Substitutions in a nanobody against the RNA-binding protein KhpA

The target is KhpA: MKNLLEFILIHLVEHPEDVSIEERENGDTTEFIIHVHAEDMGRVIGKGGSVIHAIRNISRIRAVKEGIRARVIVEDQEPTQQASEDQSSETPSDET

The starting nanobody, numbered sequentially along the chain: EVQLVESGGGLVQAGGSLRLSCVASGITLRNSIMAWYRQPPGNERDWVATIYRKYTYYADSVKGRFTVSRDNAKNTLYLQMNSLEPEDTATYYCWDEDNDIWGQGTLVTVSS

Here is the predicted structure of the unmutated complex.
Amino acid sequence: MKNLLEFILIHLVEHPEDVSIEERENGDTTEFIIHVHAEDMGRVIGKGGSVIHAIRNISRIRAVKEGIRARVIVEDQEPTQQASEDQSSETPSDET
Amino acid sequence: EVQLVESGGGLVQAGGSLRLSCVASGITLRNSIMAWYRQPPGNERDWVATIYRKYTYYADSVKGRFTVSRDNAKNTLYLQMNSLEPEDTATYYCWDEDNDIWGQGTLVTVSS
């Protein structure tokens, strides 16, 4: 799955060096989080969502073959310490 | 379980304005890829606008007149439509790309 998504994305975007796929488990679902350069977000989504829809369809077929339930998520780069989900370890102390 | 419900459609004169709302239940719109589409009478559904986080994208025919926005606290997607033209007459749908679900649609009629 991850290699398939990377292969598709590096051929769609203008900044292939910023493409990464994060794999995360959420219950019985494997989440594949696509990170791309902000300039490439429109290209990955496509007019009317057509490009991301095609990517999700291909991913669903691959997920059946791998015996997993998959969800594809697209995120832009964020310059913060990690995702915005934040556990934020960057501010060591205390935060909570 | 999961629903999108559009509202705010109606009859308006050319040059007028409307704001459409799309309220989600059973899902969180925060950080979702959402889009507005419209289907003119007797025609296919056309893309209007897409929003993802701070990024917005528009069809050329509506650029500068329509603004898509989202209120994450209210789990609501908006489409502000200004300088409406008769060609904007359509049923407007919101779409959640991540879950591939559509709302029921809200009819907008622009009279000349």
């Amino acid at each position: 799955m991850k290699n398939l998504l990377e292969f598709i994305l590096i051929h769609l975007v203008e900044h292939p060096e910023d493409v990464s796929i994060e794999e995360r488990e959420n219950g019985d679902t494997t989440e594949f989080i696509i990170h791309v350069h902000a300039e490439d977000m429109g290209r990955v989504i496509g007019k009317g969502g057509s490009v991301i829809h095609a990517i999700r369809n291909i991913s669903r077929i691959r997920a059946v073959k791998e015996g997993i339930r998959a969800r594809v998520i697209v995120e832009d780069q964020e310059p913060t310490q990690q995702a915005s989900e934040d556990q934020s370890s960057e501010t060591p102390s205390d935060e909570t | 379980e999961v629903q999108l419900v559009e509202s705010g459609g109606g009859l308006v004169q050319a040059g007028g304005s409307l704001r459409l709302s799309c309220v989600a239940s059973g899902i969180t719109l925060r950080n979702s890829i959402m889009a507005w589409y419209r289907q003119p009478p007797g025609n296919e559904r056309d893309w209007v606008a897409t929003i993802y986080r701070k990024y917005t994208y528009y069809a050329d025919s509506v650029k500068g007149r329509f603004t898509v926005s989202r209120d994450n606290a209210k789990n609501t997607l908006y489409l502000q439509m200004n300088s409406l033209e008769p060609e904007d007459t359509a049923t407007y749908y919101c779409w959640d790309e991540d879950n591939d679900i559509w709302g029921q649609g809200t009819l907008v009629t622009v009279s000349s």

All structures here are models, and all binding effects are predicted by scoring them, not measured.

The first step changes the starting design, which serves as the reference, by Ile33Trp in CDR1 and Glu97Ser in CDR3. Ile33 only grazes the target's Ile45, while Glu97 lies against its His53 and forms a salt bridge with its Arg56. The variant is a poorer predicted binder, with no reliable binding pose. The lost charge pair or the bulky indole could be responsible.

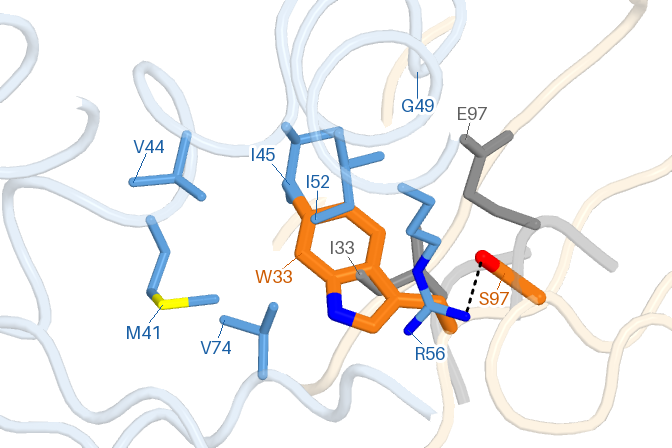
Ile33Trp and Glu97Ser near the target's Ile45, Ile52 and Arg56, with old side chains gray, new ones orange and target residues blue. Throughout, dashed lines are the polar contacts of just the one model drawn; the text goes by what most predictions agree on, which may be fewer bonds.

Next come Tyr52Met in CDR2 and Asp98His in CDR3. Tyr52 covers the target's hydrophobic Met41, Ile45 and Val74 and hydrogen-bonds to the Val74 backbone. Asp98 brushes the target's Arg56 and Arg71. The modelled interaction gets weaker and the pose is uncertain. Removing a flat ring from the hydrophobic patch and an acid from beside the arginines may each cost something.

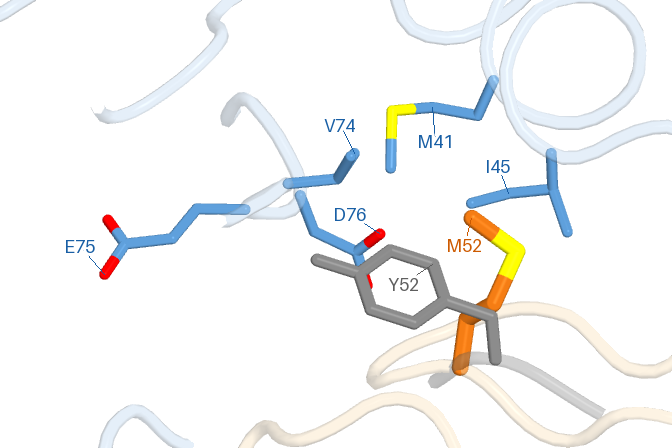
Tyr52Met beside the target's Met41, Ile45 and Val74.

Thr50Asn and Tyr52Gly alter a CDR2 threonine that scarcely reaches the target's Ile45 and the tyrosine on the neighboring patch. The pair scores below the reference and yields no dependable pose. Glycine has no side chain to cover the patch, and asparagine is probably too polar to compensate.

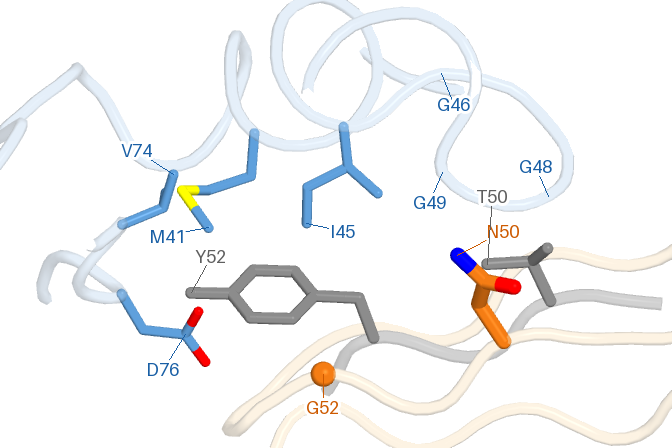
Thr50Asn and Tyr52Gly with the target's Met41, Ile45, Gly48 and Val74.

Tyr52His, made alone, puts a different ring in place of the one resting on the target's Met41, Ile45 and Val74. The calculation disfavors it and cannot place the nanobody with confidence. Aromaticity seems insufficient here, as imidazole is smaller and more polar than the tyrosine ring.

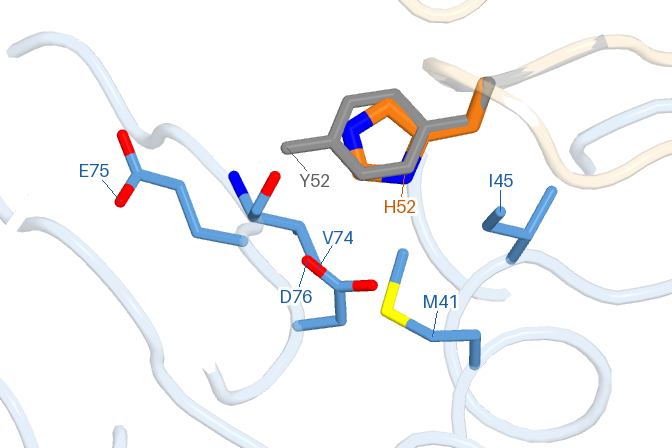
Tyr52His, overlaid on the reference pose, near the target's Met41, Ile45 and Val74.

Tyr52Phe removes the hydroxyl from that same tyrosine, and the accompanying Arg53Tyr replaces the CDR2 salt bridge partner of the target's Glu75. The variant scores about level with the reference, though its pose is unreliable, and it is not kept. This hints that both substitutions are tolerable, but their effects could also offset each other.

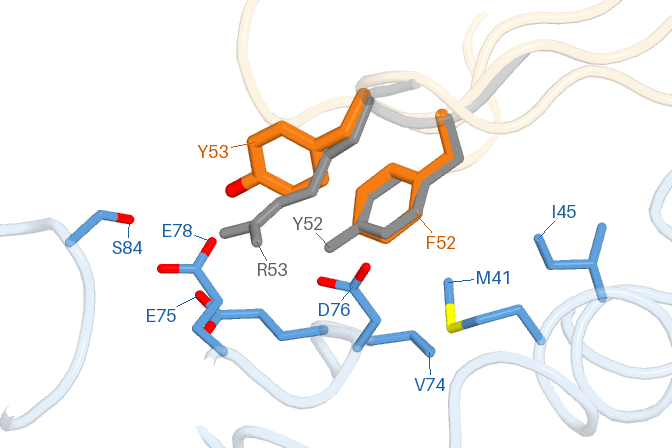
Tyr52Phe and Arg53Tyr, overlaid on the reference pose, near the target's Ile45, Val74 and Glu75.

The following step pairs Arg53Tyr with Lys54Gln. Arg53 bridges to the target's Glu75, whereas Lys54 has no consistent contact. Together they are computed to be unfavorable, and no clear pose emerges. One possible reason is that CDR2 gives up two positive charges near the target's acidic Glu75 and Asp76.

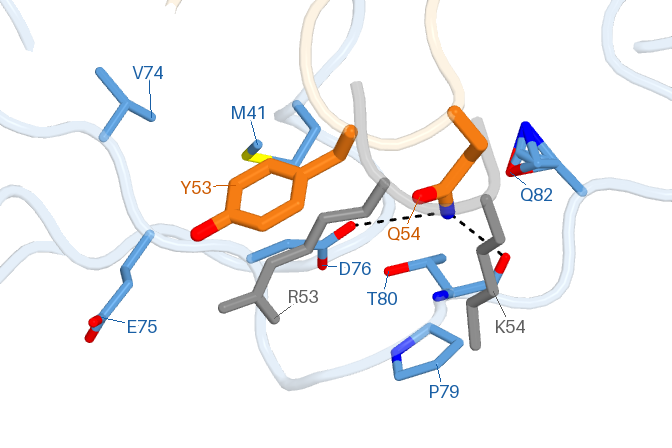
Arg53Tyr and Lys54Gln near the target's Glu75 and Asp76.

Arg53Leu and Tyr57Leu replace the Glu75 partner and a CDR2 tyrosine that sits on the target's helical Gly42, hydrogen-bonding to its backbone. Predicted binding is essentially unchanged, so the reference stays. In a shifted pose, Leu53 only skims the target's Val74 and Glu75, while Leu57 rests on its Gly42 and Ile45. Added hydrophobic contact may balance the lost polar interactions.

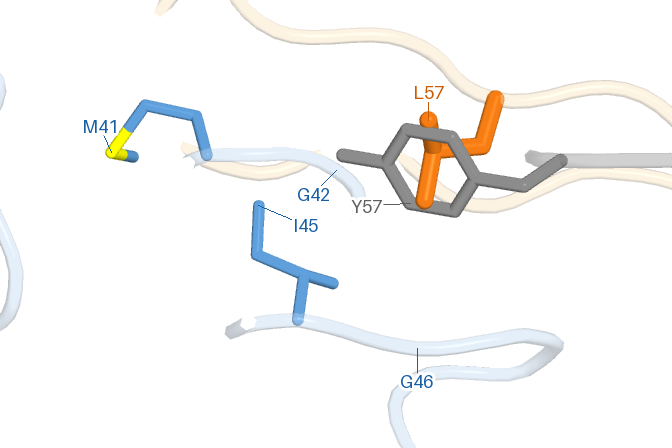
Tyr57Leu beside the target's Gly42 and Ile45.

Tyr52Phe now appears with Glu97Asp, affecting the ring on the hydrophobic patch and the acid that meets the target's His53 and Arg56. The result is a poorer predicted binder without a trustworthy pose. Aspartate keeps the charge but is one carbon shorter and may reach less well, although this step does not separate the two substitutions.

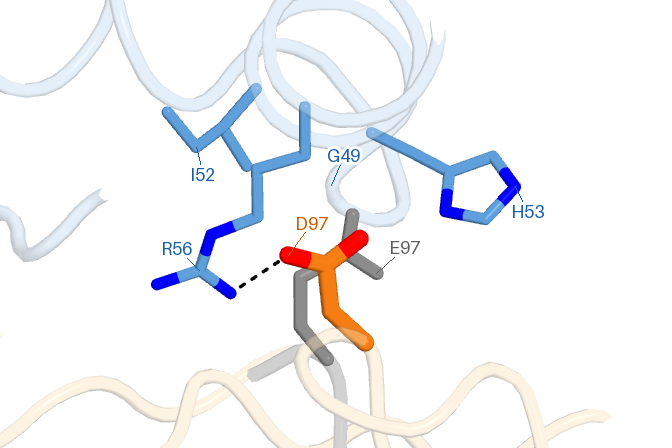
Glu97Asp near the target's His53 and Arg56.

Tyr55Arg replaces a CDR2 ring that lies against the target's loop residue Asp76 and hydrogen-bonds to it. The modelled interaction weakens, leaving the pose in doubt. Arginine complements aspartate in charge, but a flexible chain may be a poor substitute for the ring's packing surface.

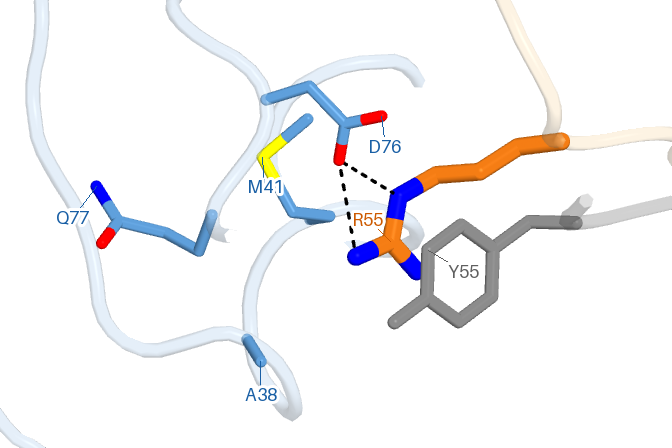
Tyr55Arg near the target's Met41 and Asp76.

Thr50Leu changes the threonine that just brushes the target's Ile45. It is favored by the calculation and becomes the reference. Leu50 packs against the target's Ile45 and Gly48, and as the pose adjusts, the binder's Ile33 gains contact with the target's Arg56 and its Tyr55 hydrogen-bonds to the Asp76 backbone. The longer nonpolar side chain probably fills space that threonine left open.

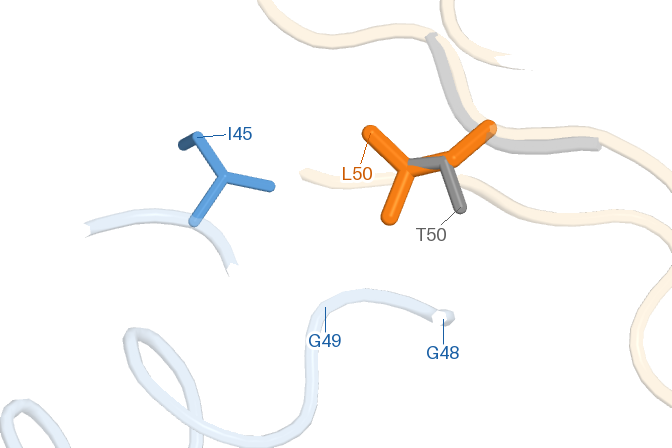
Thr50Leu, with the earlier binder overlaid on the new pose, beside the target's Ile45, Gly48 and Gly49.

On this background come Tyr57Phe and Glu97His. Tyr57 now rests on the target's Gly42 and Ile45, and Glu97 hydrogen-bonds to the target's His53 and forms salt bridges with its Arg56 and Arg60. The variant scores far below the reference, with no credible pose. Losing the acid on this basic surface is the likelier cause, though the missing hydroxyl may contribute.

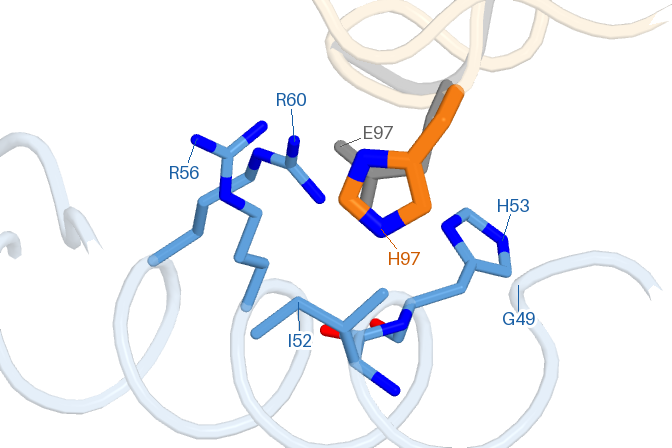
Glu97His, overlaid on the reference pose, near the target's His53, Arg56 and Arg60.

Tyr52Arg replaces the ring that currently contacts the target's Ile45 and Val74 and hydrogen-bonds to the Val74 backbone. The modelled interaction gets much weaker, and the placement is unreliable. Burying a charge against hydrophobic side chains is probably costly, even with the target's Glu75 nearby.

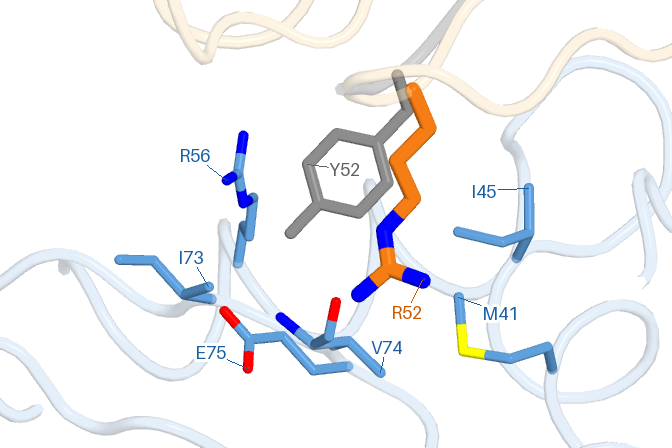
Tyr52Arg, overlaid on the reference pose, near the target's Ile45, Val74 and Glu75.

Ile33Gln alters the CDR1 residue now packed against the target's helical Ile52 and Arg56. It is strongly disfavored, and the models settle on no clear pose. A polar amide likely sheds water here without finding a partner, whereas isoleucine offers a matching nonpolar surface.

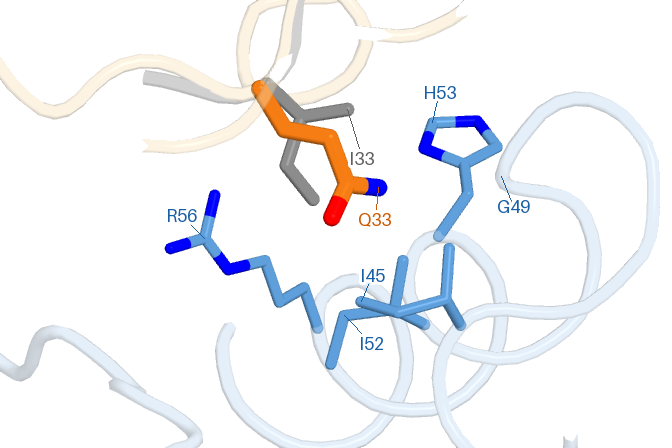
Ile33Gln, overlaid on the reference pose, near the target's Ile52 and Arg56.

Asp100Asn neutralizes a CDR3 residue that leans on the target's His53. The calculation is close to indifferent, and the substitution is left behind. Asn100 keeps that contact, while a shift in pose takes the binder's Ile33 off the target's Arg56. The similar shape of the two side chains may matter more here than their charge.

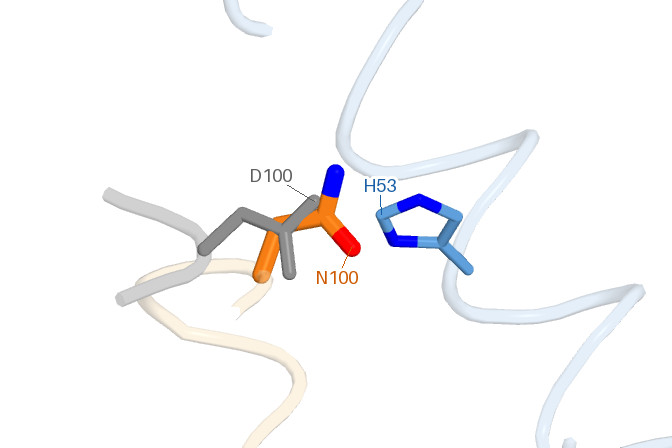
Asp100Asn beside the target's His53.

Arg53Lys and Asp98Glu both preserve charge. Arg53 packs and pairs with the target's Glu75. Asp98 now forms salt bridges with the target's Arg56, Arg60 and Arg71, and its backbone hydrogen-bonds to Arg60. The variant is a far better predicted binder and takes over as the reference.

Lys53 retains the Glu75 bridge. Glu98 keeps the backbone bond and the bridges to Arg56 and Arg71, and also packs against those two arginines. The pose shifts, bringing the binder's Glu97 onto the target's Ile52 and adding backbone-mediated hydrogen bonds with His53. Both acids lose their bridges to Arg60, Ile33 leaves Arg56, and Tyr55 loses its bond to the Asp76 backbone. Glutamate's longer reach may seat CDR3 more snugly, but neither substitution can be credited alone.

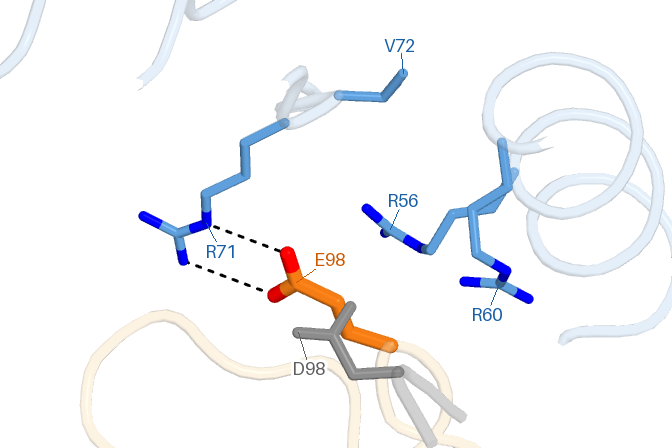
Asp98Glu among the target's Arg56, Arg60 and Arg71.

Ile33Lys and Glu98Arg place positive charges where the binder touches the target's Ile52 and pairs with its Arg56 and Arg71. The combination is computed to be highly unfavorable and lacks a dependable pose. Repulsion from the arginines and a charge against nonpolar Ile52 are both plausible causes.

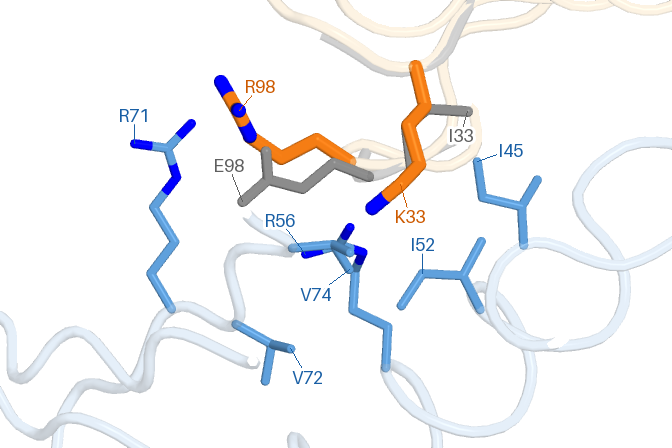
Ile33Lys and Glu98Arg, overlaid on the reference pose, near the target's Ile52, Arg56 and Arg71.

Lys54Arg changes a CDR2 residue that only glances off the target's Asp76. The modelled interaction gets stronger, making this the new reference. Arg54 forms a salt bridge with Asp76, probably because its longer reach and broad guanidinium group meet the carboxylate more readily.

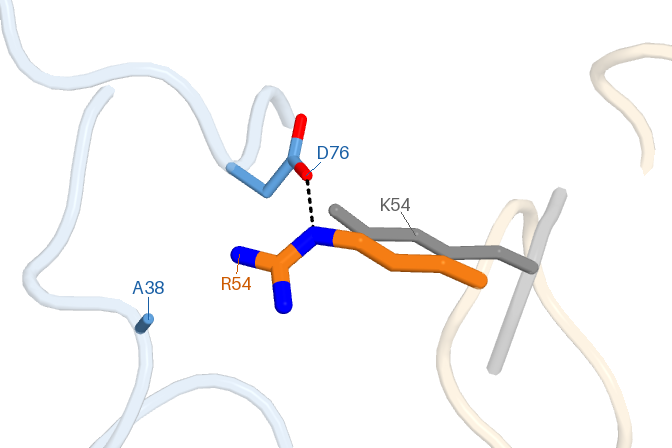
Lys54Arg near the target's Ala38 and Asp76.

Thr28Ser, at a CDR1 position with no regular target contact, is combined with Tyr52Phe, where the ring covers the target's Met41, Ile45 and Val74 and the residue hydrogen-bonds to the Val74 backbone. The pair scores above the reference and is carried forward. Ser28 stays out of contact, and Phe52 keeps the packing without the hydrogen bond. That bond appears dispensable here, but the contacts do not explain the gain. Phe52 came with level or poorer scores earlier, so its partners and background probably matter.

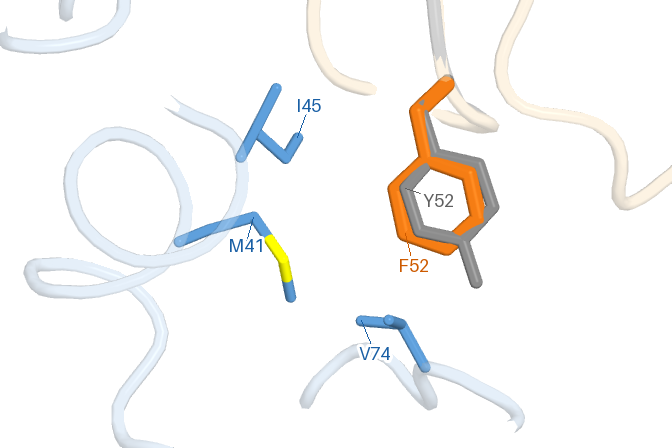
Tyr52Phe, with the earlier binder overlaid on the new pose, against the target's Met41, Ile45 and Val74.

Tyr55Thr shrinks the side chain that now spans the target's Met41 and Asp76. The calculation disfavors it, and the reference stands. Thr55 makes no lasting contact. As the pose moves, the binder's Phe52 trades Met41 for Asp76 and its Tyr57 loses the hydrogen bond to the Gly42 backbone. Together with the arginine result, this suggests that the ring at position 55 helps position CDR2.

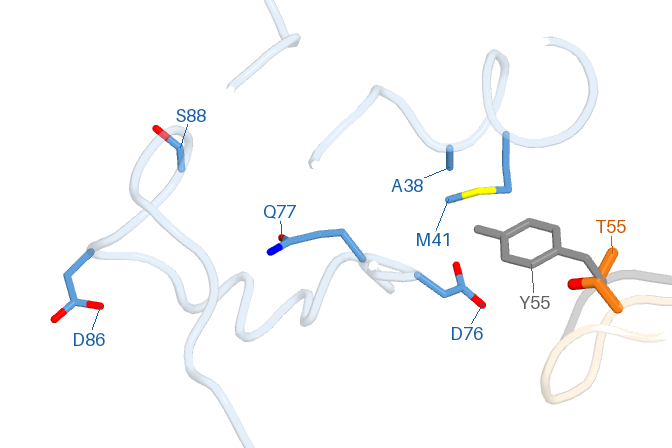
Tyr55Thr near the target's Met41 and Asp76.

The best design overall carries Thr28Ser, Thr50Leu, Tyr52Phe, Arg53Lys, Lys54Arg and Asp98Glu. It is a far better predicted binder than the start, with a confidently modelled interface.

Its sequence is: EVQLVESGGGLVQAGGSLRLSCVASGISLRNSIMAWYRQPPGNERDWVALIFKRYTYYADSVKGRFTVSRDNAKNTLYLQMNSLEPEDTATYYCWDEENDIWGQGTLVTVSS

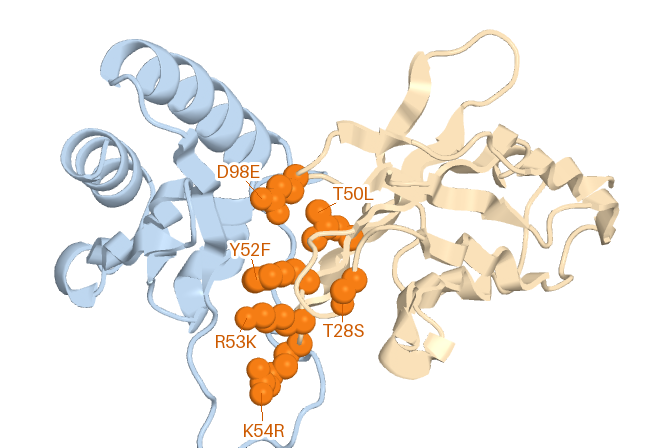
The final complex, with the target pale blue, the binder pale orange and the substituted side chains as orange spheres.

Against KhpA, the predictions favor a hydrophobic center flanked by complementary charges. In the center, the binder's Leu50 and a phenylalanine or tyrosine at 52 cover the target's Met41, Ile45, Gly48 and Val74, while a nonpolar residue at 33 meets its Ile52. A ring at 55 spans the target's Met41 and Asp76. Tyr57 lies on its Gly42 and Ile45, though leucine may serve there, and the framework's Tyr37 and Trp47 hold the target's Lys47–Gly48 loop.

On one flank, the favored residues are arginine at 54 and, less certainly, lysine at 53, both paired with the target's Asp76 in the final model. On the other, glutamates at 97 and 98 engage the target's His53, Arg56 and Arg71. The binder's Trp95 and Asp100 also touch His53, with no evident need for charge at 100. The calculations argue against polar or charged side chains at 33, histidine or arginine at 52, and threonine or arginine at 55. They also disfavor variants that remove or reverse the charge at 97 or 98, although those substitutions were only tried alongside others.